# Nanobody substitutions against glutaredoxin-C4

The target is glutaredoxin-C4 isoform X1 from Copidosoma floridanum.

Target sequence: MGSVFSSRVVKMTITREDVKKLIASDKVVIFSKSTCPYCKKAKEIFQKLEQSFTAIELNEAYKKDEMDTIQDILAEITGARTVPRVFINEEFIGGCSDIQQLNDSGALVKKL

Starting nanobody (numbered sequentially along the chain): QVQLQESGGGLVEAGGSLRLSCLGSGLISSLLVVGWFRQAPGKEREFVASIFGRRGITNYADSVKGRFTISRDNAKNTVYLQMSSLKPEDTAVYYCAGGSNFRPDVWGQGTQVTVSS

Backbone model:
């Protein structure tokens, strides 16, 4: 029963469904930590493209155990716990280096 | 720091309509989720509706589906709950809340809705 603002105000366990709702929350969703230089670089790429995005700042929005659980689920979905994890239209696109390569080749805009 | 303030509560006859407003003191759009909860006397606070992310994905409790509509106006920094086909069972204090998709971090003070038969 992992739903946003469920009938219980306190959630006991973060689920894969909870993370999928975060992925669906915008066209471009970046799982991020506010202190991460690679996360800042990824955001700057979308900013330069004038593409709006939602950055989910894991270290600010969640308690440590919640953040750890989300990163474990992201590792299951994407293959790595690292940030950034970038999704476009609910599709996993990559981390910072992947976004940079796609942008450099012109392929990133085609995914928007 | 976002603070939330509800308004629009009152007394309404069964079958009637009422629109609740939730005004933010800071940018309400900085909250990932904003929603409404309600608490009837002697009962636990229960989820009513939420609006989620930039896409504005909505979710509703089964008891209000088809009767209540949540919406957001970022220009007015306000989230609304449009209530229609009100029933005596909808009588409660309604709270606006916001935060992450796992828990509310900020709560308003509440607004009373009373539905008379």
């Amino acid at each position: 029963m992992g739903s946003v603002f469920s009938s219980r105000v306190v959630k006991m366990t973060i689920t894969r469904e909870d993370v999928k709702k975060l992925i669906a929350s915008d066209k471009v969703v970046i799982f991020s930590k506010s202190t991460c230089p690679y996360c800042k670089k990824a955001k700057e790429i979308f900013q330069k493209l004038e593409q709006s995005f939602t950055a989910i700042e894991l270290n600010e929005a969640y308690k440590k155990d919640e953040m750890d659980t989300i990163q474990d689920i992201l590792a299951e979905i994407t293959g790595a716990r690292t940030v950034p994890r970038v999704f476009i239209n609910e599709e996993f696109i990559g981390g910072c280096s992947d976004i940079q390569q796609l942008n450099d080749s012109g392929a990133l805009v085609k995914k928007l | 720091q976002v603070q939330l303030q509800e308004s629009g509560g009152g007394l309404v006859e069964a079958g009637g309509s009422l629109r609740l407003s939730c005004l933010g003191s800071g940018l309400i759009s900085s909250l990932l989720v904003v929603g409404w909860f309600r608490q009837a006397p002697g009962k636990e606070r229960e989820f009513v509706a939420s609006i989620f992310g930039r896409r504005g994905i909505t979710n509703y409790a089964d008891s209000v589906k088809g009767r209540f509509t949540i919406s957001r106006d970022n220009a007015k920094n306000t989230v609304y709950l449009q209530m229609s086909s009100l029933k005596p069972e909808d009588t409660a204090v309604y709270y606006c809340a916001g935060g992450s998709n796992f828990r509310p971090d900020v709560w308003g003070q509440g607004t009373q809705v009373t539905v008379s038969s």

Every structure and every effect on binding described here was computed, not measured in an experiment.

## The CDR3 and CDR2 loops

The first variant carried N101R, in the nanobody's CDR3, and was expected to be a weaker binder than the starting design. The substitution replaced a small neutral amide with a long, positively charged side chain. Neither design could be placed reliably on the target, so there were no trustworthy contacts to explain the difference. The starting design remained the current lead.

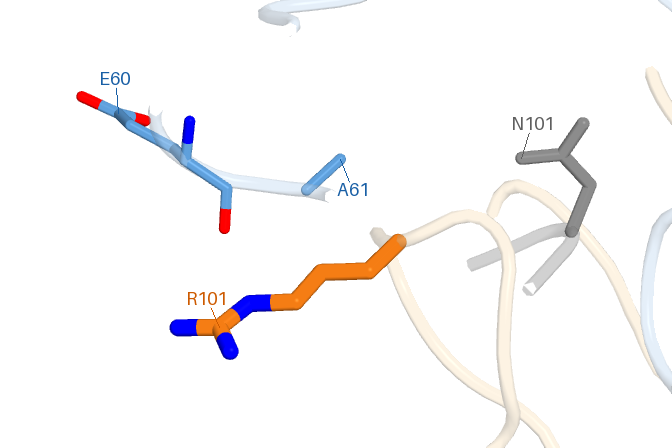
N101R near target E60 and A61, with the old binder laid onto the new pose, the old side chain in gray, the new one in orange and target residues in blue. In every panel, a dashed line is a polar contact in that particular model; the text follows the consensus of the predictions, so the two can differ.

At the next CDR3 position, F102S also gave what was predicted to be a weaker binder. Serine removed a large aromatic surface, the kind that often anchors a loop on a hydrophobic patch. With the binding geometry uncertain both before and after, that was only a possible reason, and F102 stayed.

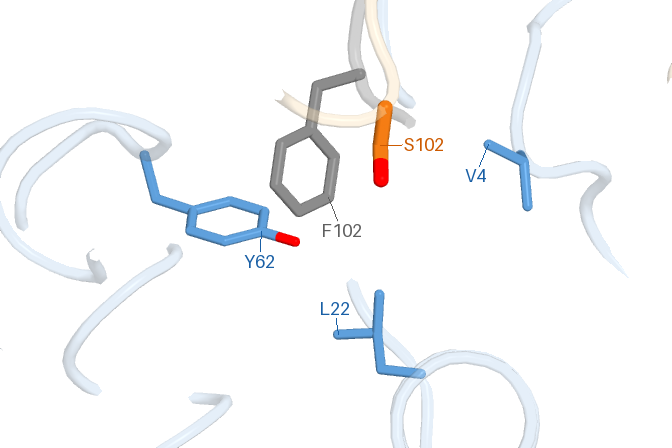
F102S with target V4, L22 and Y62, the old binder superimposed on the new pose.

In CDR2, F52A was expected to make the nanobody a weaker binder. Cutting the ring back to a methyl group left little to pack with, and the variant still had no well-defined place on the target. Simply making room at this position did not help, so the substitution was dropped.

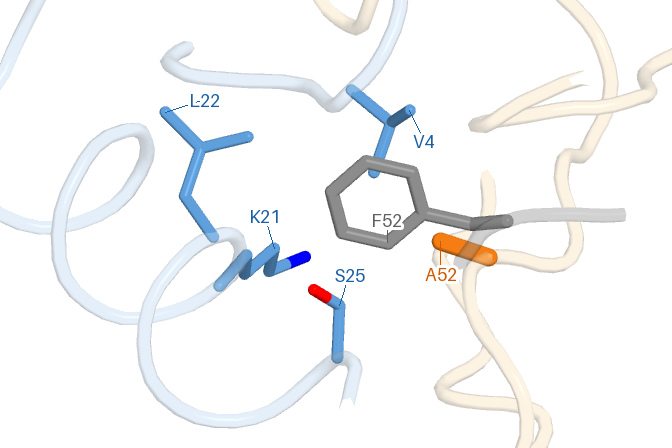
F52A beside target V4, K21, L22 and S25.

A weaker binder was also the prediction for R55H, further along CDR2. Histidine is shorter than arginine and mostly uncharged at neutral pH, so it offers less reach and fewer hydrogen-bond donors. The models were too uncertain to show whether either property mattered. The current lead kept R55.

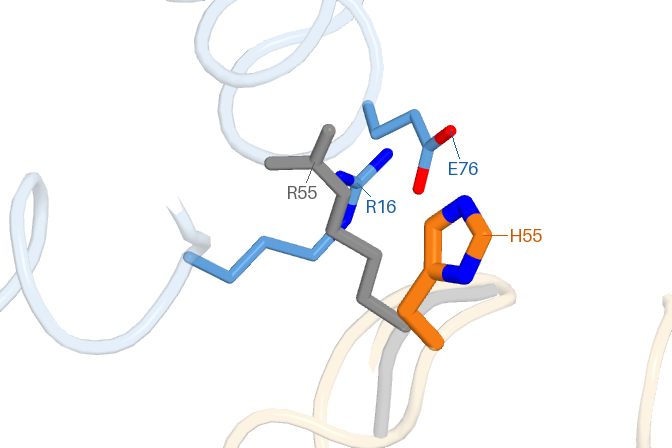
R55H shown with target R16 and E76, after overlaying the old binder on the new pose.

G53N/G98A/G99N replaced a glycine in CDR2 and two in CDR3, and the variant was expected to be a weaker binder. Glycine permits backbone angles that other residues adopt with difficulty, so replacing it can reshape a loop as well as add bulk. No dependable interface emerged, and the loss could not be assigned to any one substitution. None was retained.

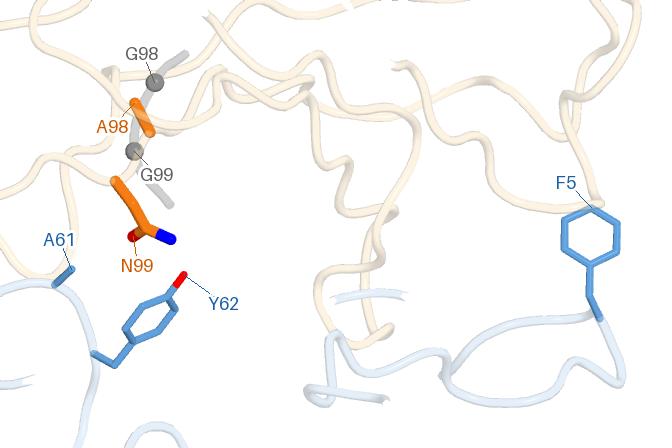
The G98A and G99N substitutions with target F5, A61 and Y62.

G53K changed that CDR2 glycine alone and likewise produced a predicted weaker binder. Lysine brought both length and positive charge to a position that had had no side chain. The nanobody's placement remained unresolved, leaving no contacts to distinguish an effect of charge from one of shape.

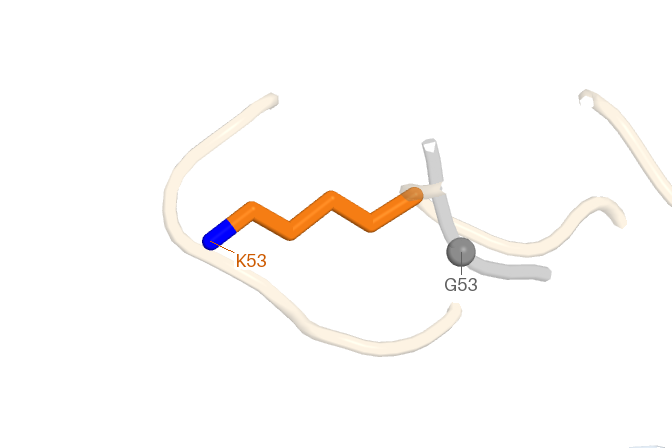
G53K with the old binder overlaid on the new pose and no target residue near enough to draw.

With G53A, the smallest possible addition at that position, the nanobody was again expected to be a weaker binder. There was still no reliable complex to inspect. Because a methyl group and a long charged chain both fared worse than glycine, a plausible inference was that the loop needed glycine's backbone freedom or its lack of bulk. The starting design was still the current lead.

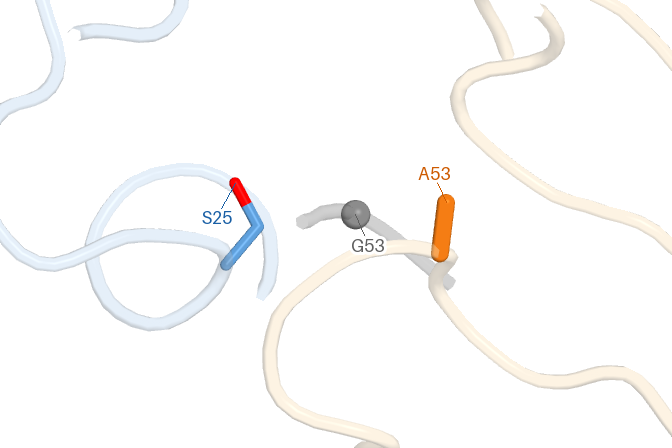
G53A next to target S25.

F52L, in the same loop, was expected to be a much stronger binder. For the first time the nanobody took up a well-defined position on the target, with L52 packed against K21 and S25 in a target helix. Lysine is charged at its tip, but its hydrocarbon stem makes a good surface for an aliphatic side chain.

Taken with F52A, this suggested a requirement for size and shape. Alanine may have been too short to reach the helix, and the rigid phenylalanine ring too awkward to let CDR2 settle against it, whereas leucine fitted. The F52L variant became the current lead.

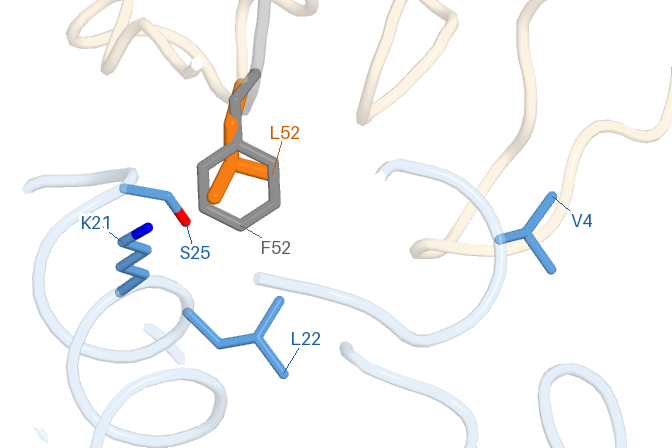
F52L with target residues V4, K21, L22 and S25.

## Around target F5 and the K21–S25 helix

P104W, in CDR3, was predicted to be a weaker binder than the current lead. Proline had packed against F5, near the target's N-terminus. Tryptophan did not take over that contact and only grazed target S7, R8 and V10. The nanobody shifted, and its framework residue R45 came to lie against F5 instead. The larger ring system had apparently displaced an existing fit without building a better one, and P104 was kept.

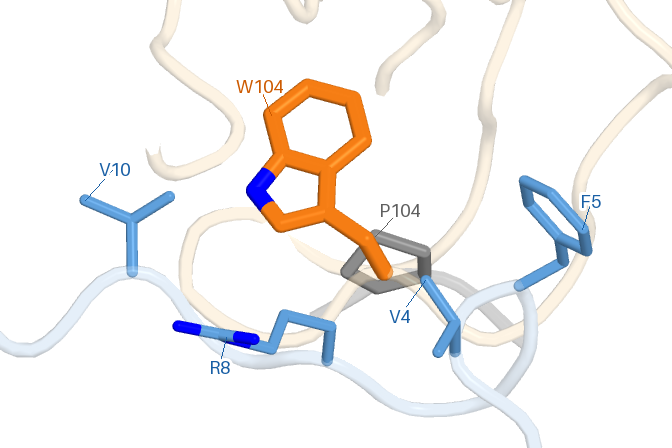
P104W among target V4, F5, R8 and V10.

The variant L52I/G53D/P104M was expected to be a much weaker binder. In the current lead, L52 rested on target K21 and S25, G53 lightly touched S25, and P104 lay against F5. After the substitutions, no binding arrangement could be trusted.

Each change carried a risk. Isoleucine branches closer to the backbone than leucine, aspartate put a charge where there had been no side chain, and methionine removed proline's restraint on the loop. Since they came together, the result did not establish that isoleucine itself was unsuitable at position 52. All were discarded.

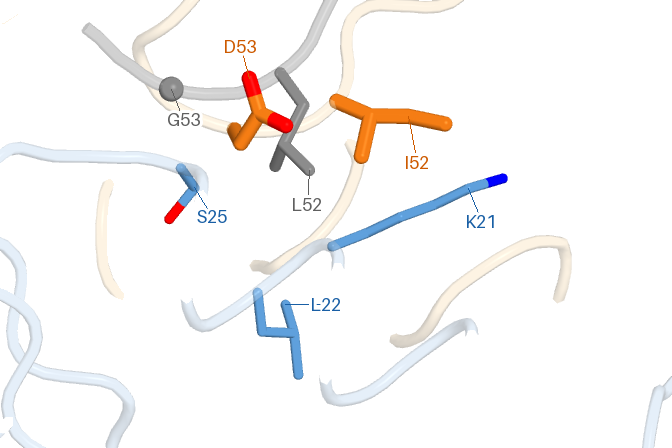
L52I and G53D alongside target K21, L22 and S25.

G35L/N59S/R103Y, spread across the three CDRs, was expected to be about as strong a binder as the current lead. In CDR1, G35 had brushed target F5, while L35 made no consistent contact. In CDR2, S59 formed a hydrogen bond to target K21, which N59 had only just reached.

In CDR3, R103 had made a salt bridge with target E66 while sitting close to the like charge of target K63. Y103 gave up both the attraction and the repulsion, and instead hydrogen-bonded to E66 and packed against it. The nanobody also moved, and its E44 formed a salt bridge with target R8. Gains and losses may have cancelled, and the current lead was left unchanged.

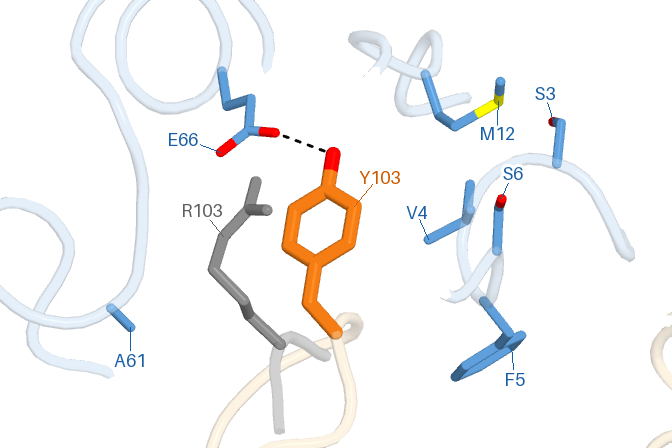
R103Y with target S3, V4, F5, S6, M12, A61 and E66.

A much weaker binder was predicted from I57S alone, in CDR2. I57 had covered target A24 and S25, on the same helix that L52 contacted. With serine in its place, the nanobody no longer had a well-defined position. Small target residues such as alanine and serine leave a shallow surface that a bulky hydrophobic side chain can cover, and a short polar one probably could not do the same job. As a single substitution, this gave direct evidence for keeping I57.

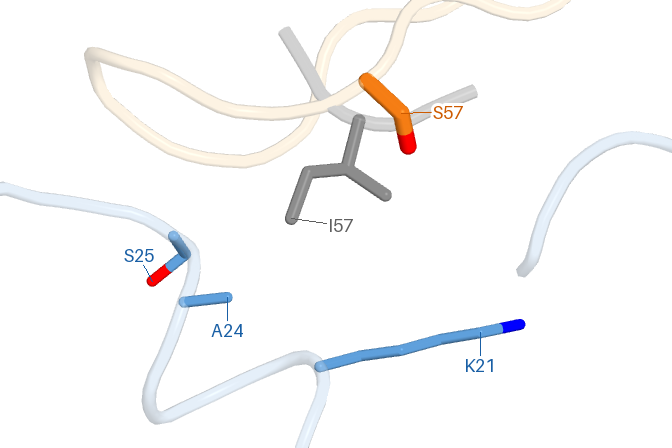
I57S facing target K21, A24 and S25.

## CDR1 and the neighboring loops

V33I added one carbon to a CDR1 side chain, and the resulting variant was expected to be a stronger binder. The contacts at that position did not explain the gain: V33 had packed against target F5, whereas I33 had no persistent contact with the target in this model. However, the neighboring nanobody residue L32 now packed against target I56. The larger side chain may have acted indirectly, by adjusting how CDR1 sat. V33I joined F52L in the current lead.

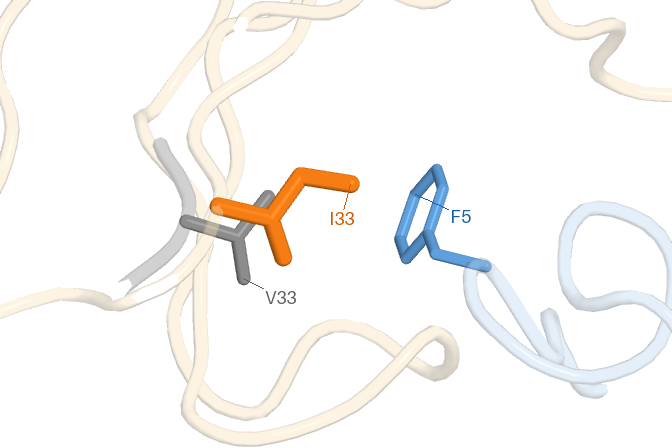
V33I near target F5.

P104L, made on this lead, was expected to give a much weaker binder. Here P104 had no consistent target contact of its own. L104 made only glancing contact with target S6 and V9, and the packing between nanobody L32 and target I56 disappeared.

Tryptophan, leucine and, in combination, methionine had now all been unfavorable at position 104. All three lack the ring that restricts proline's backbone, so P104 may have mattered for holding CDR3 in shape even when it did not touch the target. It was retained.

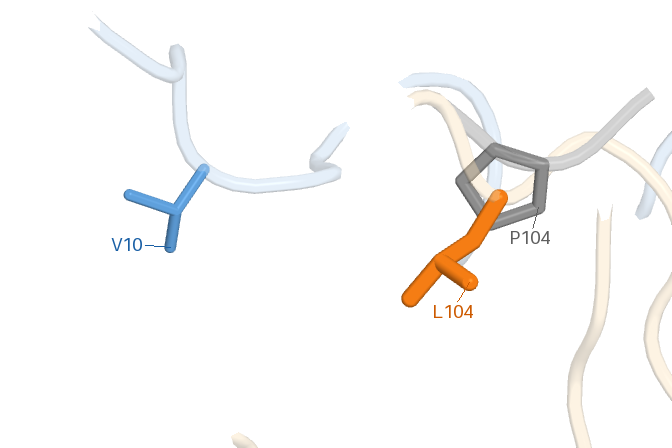
P104L shown with target V10.

For G53V/R55M/R103Q, the expectation was a much weaker binder. In the current lead, G53 sat at the edge of target S25. R55 made a backbone-to-backbone hydrogen bond with S25, lay along target S25, D26 and K27, and hydrogen-bonded to target N89. R103 packed against target V10 and paired with E66, despite the nearby K63.

The variant could not be positioned with any certainty. Methionine lacks arginine's hydrogen-bonding tip, glutamine cannot form a salt bridge, and valine added a branched side chain where even alanine had been unfavorable. Any of these could have contributed, and the set was rejected.

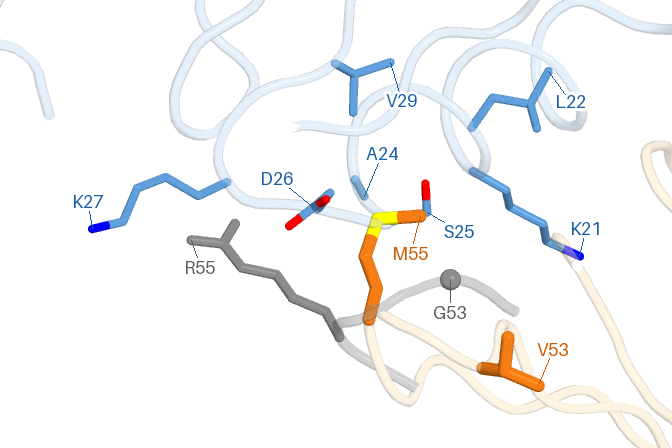
G53V and R55M with target K21, L22, A24, S25, D26, K27 and V29, the variant laid onto the earlier design's pose.

V34M/S100N/N101G, with one substitution in CDR1 and two in CDR3, was expected to be a stronger binder. The new residues made only light contacts. M34 just reached target F5, where V34 had made no steady contact, and N100 skimmed target A61 and Y62, where S100 had skimmed only A61. N101 had hydrogen-bonded to the backbone of A61 and packed against A61 and Y62. G101 gave those interactions up and merely brushed target V4, A61 and Y62.

There were also changes nearby. Nanobody F102 left target D18 and L22 and packed against M12, while nanobody L32 lost its contact with I56. One reading was that a more flexible CDR3 let the F102 ring find a better hydrophobic seat, although no substitution could be credited individually. All three were carried into the current lead.

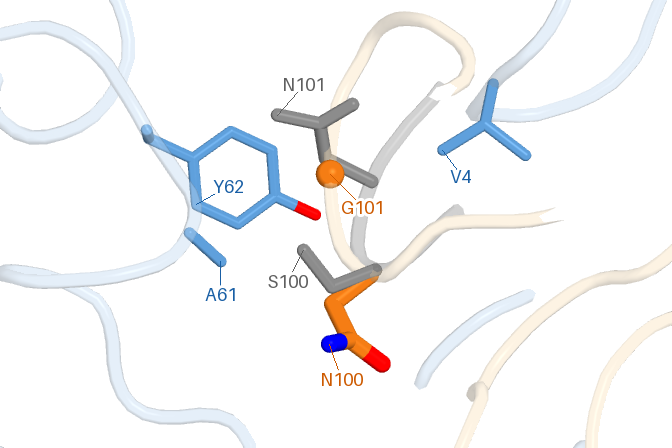
S100N and N101G beside target V4, A61 and Y62.

D105E lengthened an acidic CDR3 side chain, and the variant was predicted to be neither a stronger nor a weaker binder. D105 had no stable contact with the target, and E105 only grazed A61. Nanobody F102 picked up packing against target V4 and L22, but these additions brought no clear benefit. The current lead kept D105.

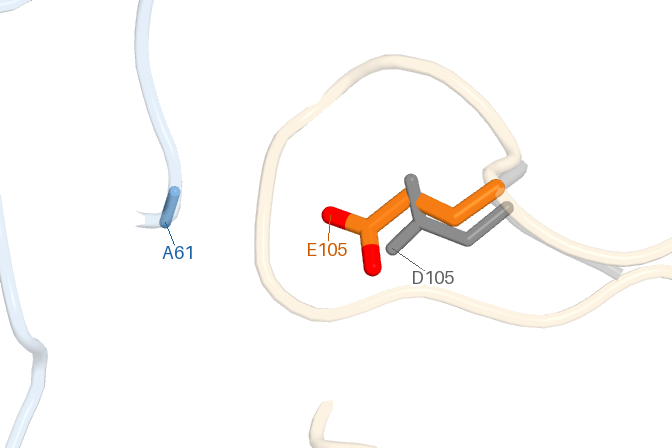
D105E near target A61.

## The interface as a whole

The best design carried V33I/V34M/F52L/S100N/N101G. It was expected to be a much stronger binder than the starting nanobody, and its interface was modelled with confidence.

Final sequence: QVQLQESGGGLVEAGGSLRLSCLGSGLISSLLIMGWFRQAPGKEREFVASILGRRGITNYADSVKGRFTISRDNAKNTVYLQMSSLKPEDTAVYYCAGGNGFRPDVWGQGTQVTVSS

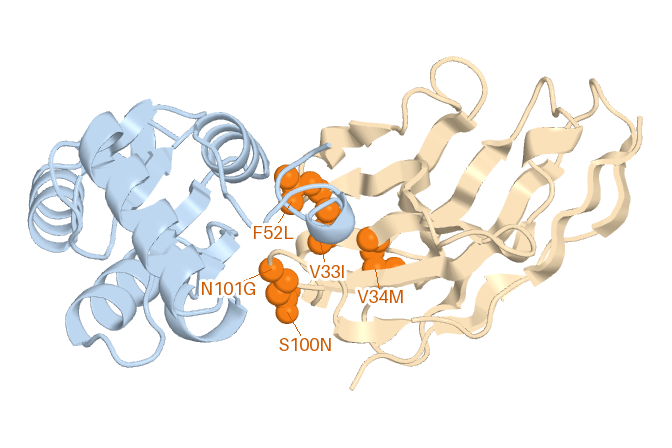
The whole final complex, with the target in pale blue, the nanobody in pale orange and the side chains that differ from the start as orange spheres.

The predictions favored a CDR2 that fitted closely against the target helix around K21–S25. In the final model, L52 packed against target K21, L22 and S25, and I57 against K21, A24 and S25. These positions had the clearest support from single substitutions, and both called for a substantial aliphatic side chain. Between them, the backbones of R54 and R55 hydrogen-bonded to target S25. The R54 side chain formed a salt bridge with target D26, and R55 hydrogen-bonded to target N89, so long polar side chains suited this edge, although R54 was never varied.

The models also favored hydrophobic residues around target F5, supplied by I33, P104 and the framework residues F37 and F47. In the final complex, I33 packed against both V4 and F5, though it had shown no steady contact when first introduced. In CDR3, the aromatic F102 lay against target M12, I14, Y62 and E66. R103 paired with E66 at the price of sitting near K63, and tyrosine was tolerated there in one combination. M34, N100 and G101 were favored as a set.

The predictions argued against phenylalanine or alanine at nanobody position 52, a small polar residue at 57, and replacing G53 or P104. Every variant that changed R55 or F102 was also expected to be a weaker binder, though that evidence came from uncertain models or combined substitutions. Overall, they favored well-fitted hydrophobic side chains on the helix and around F5, with the glycine and proline that probably shaped the loops left in place.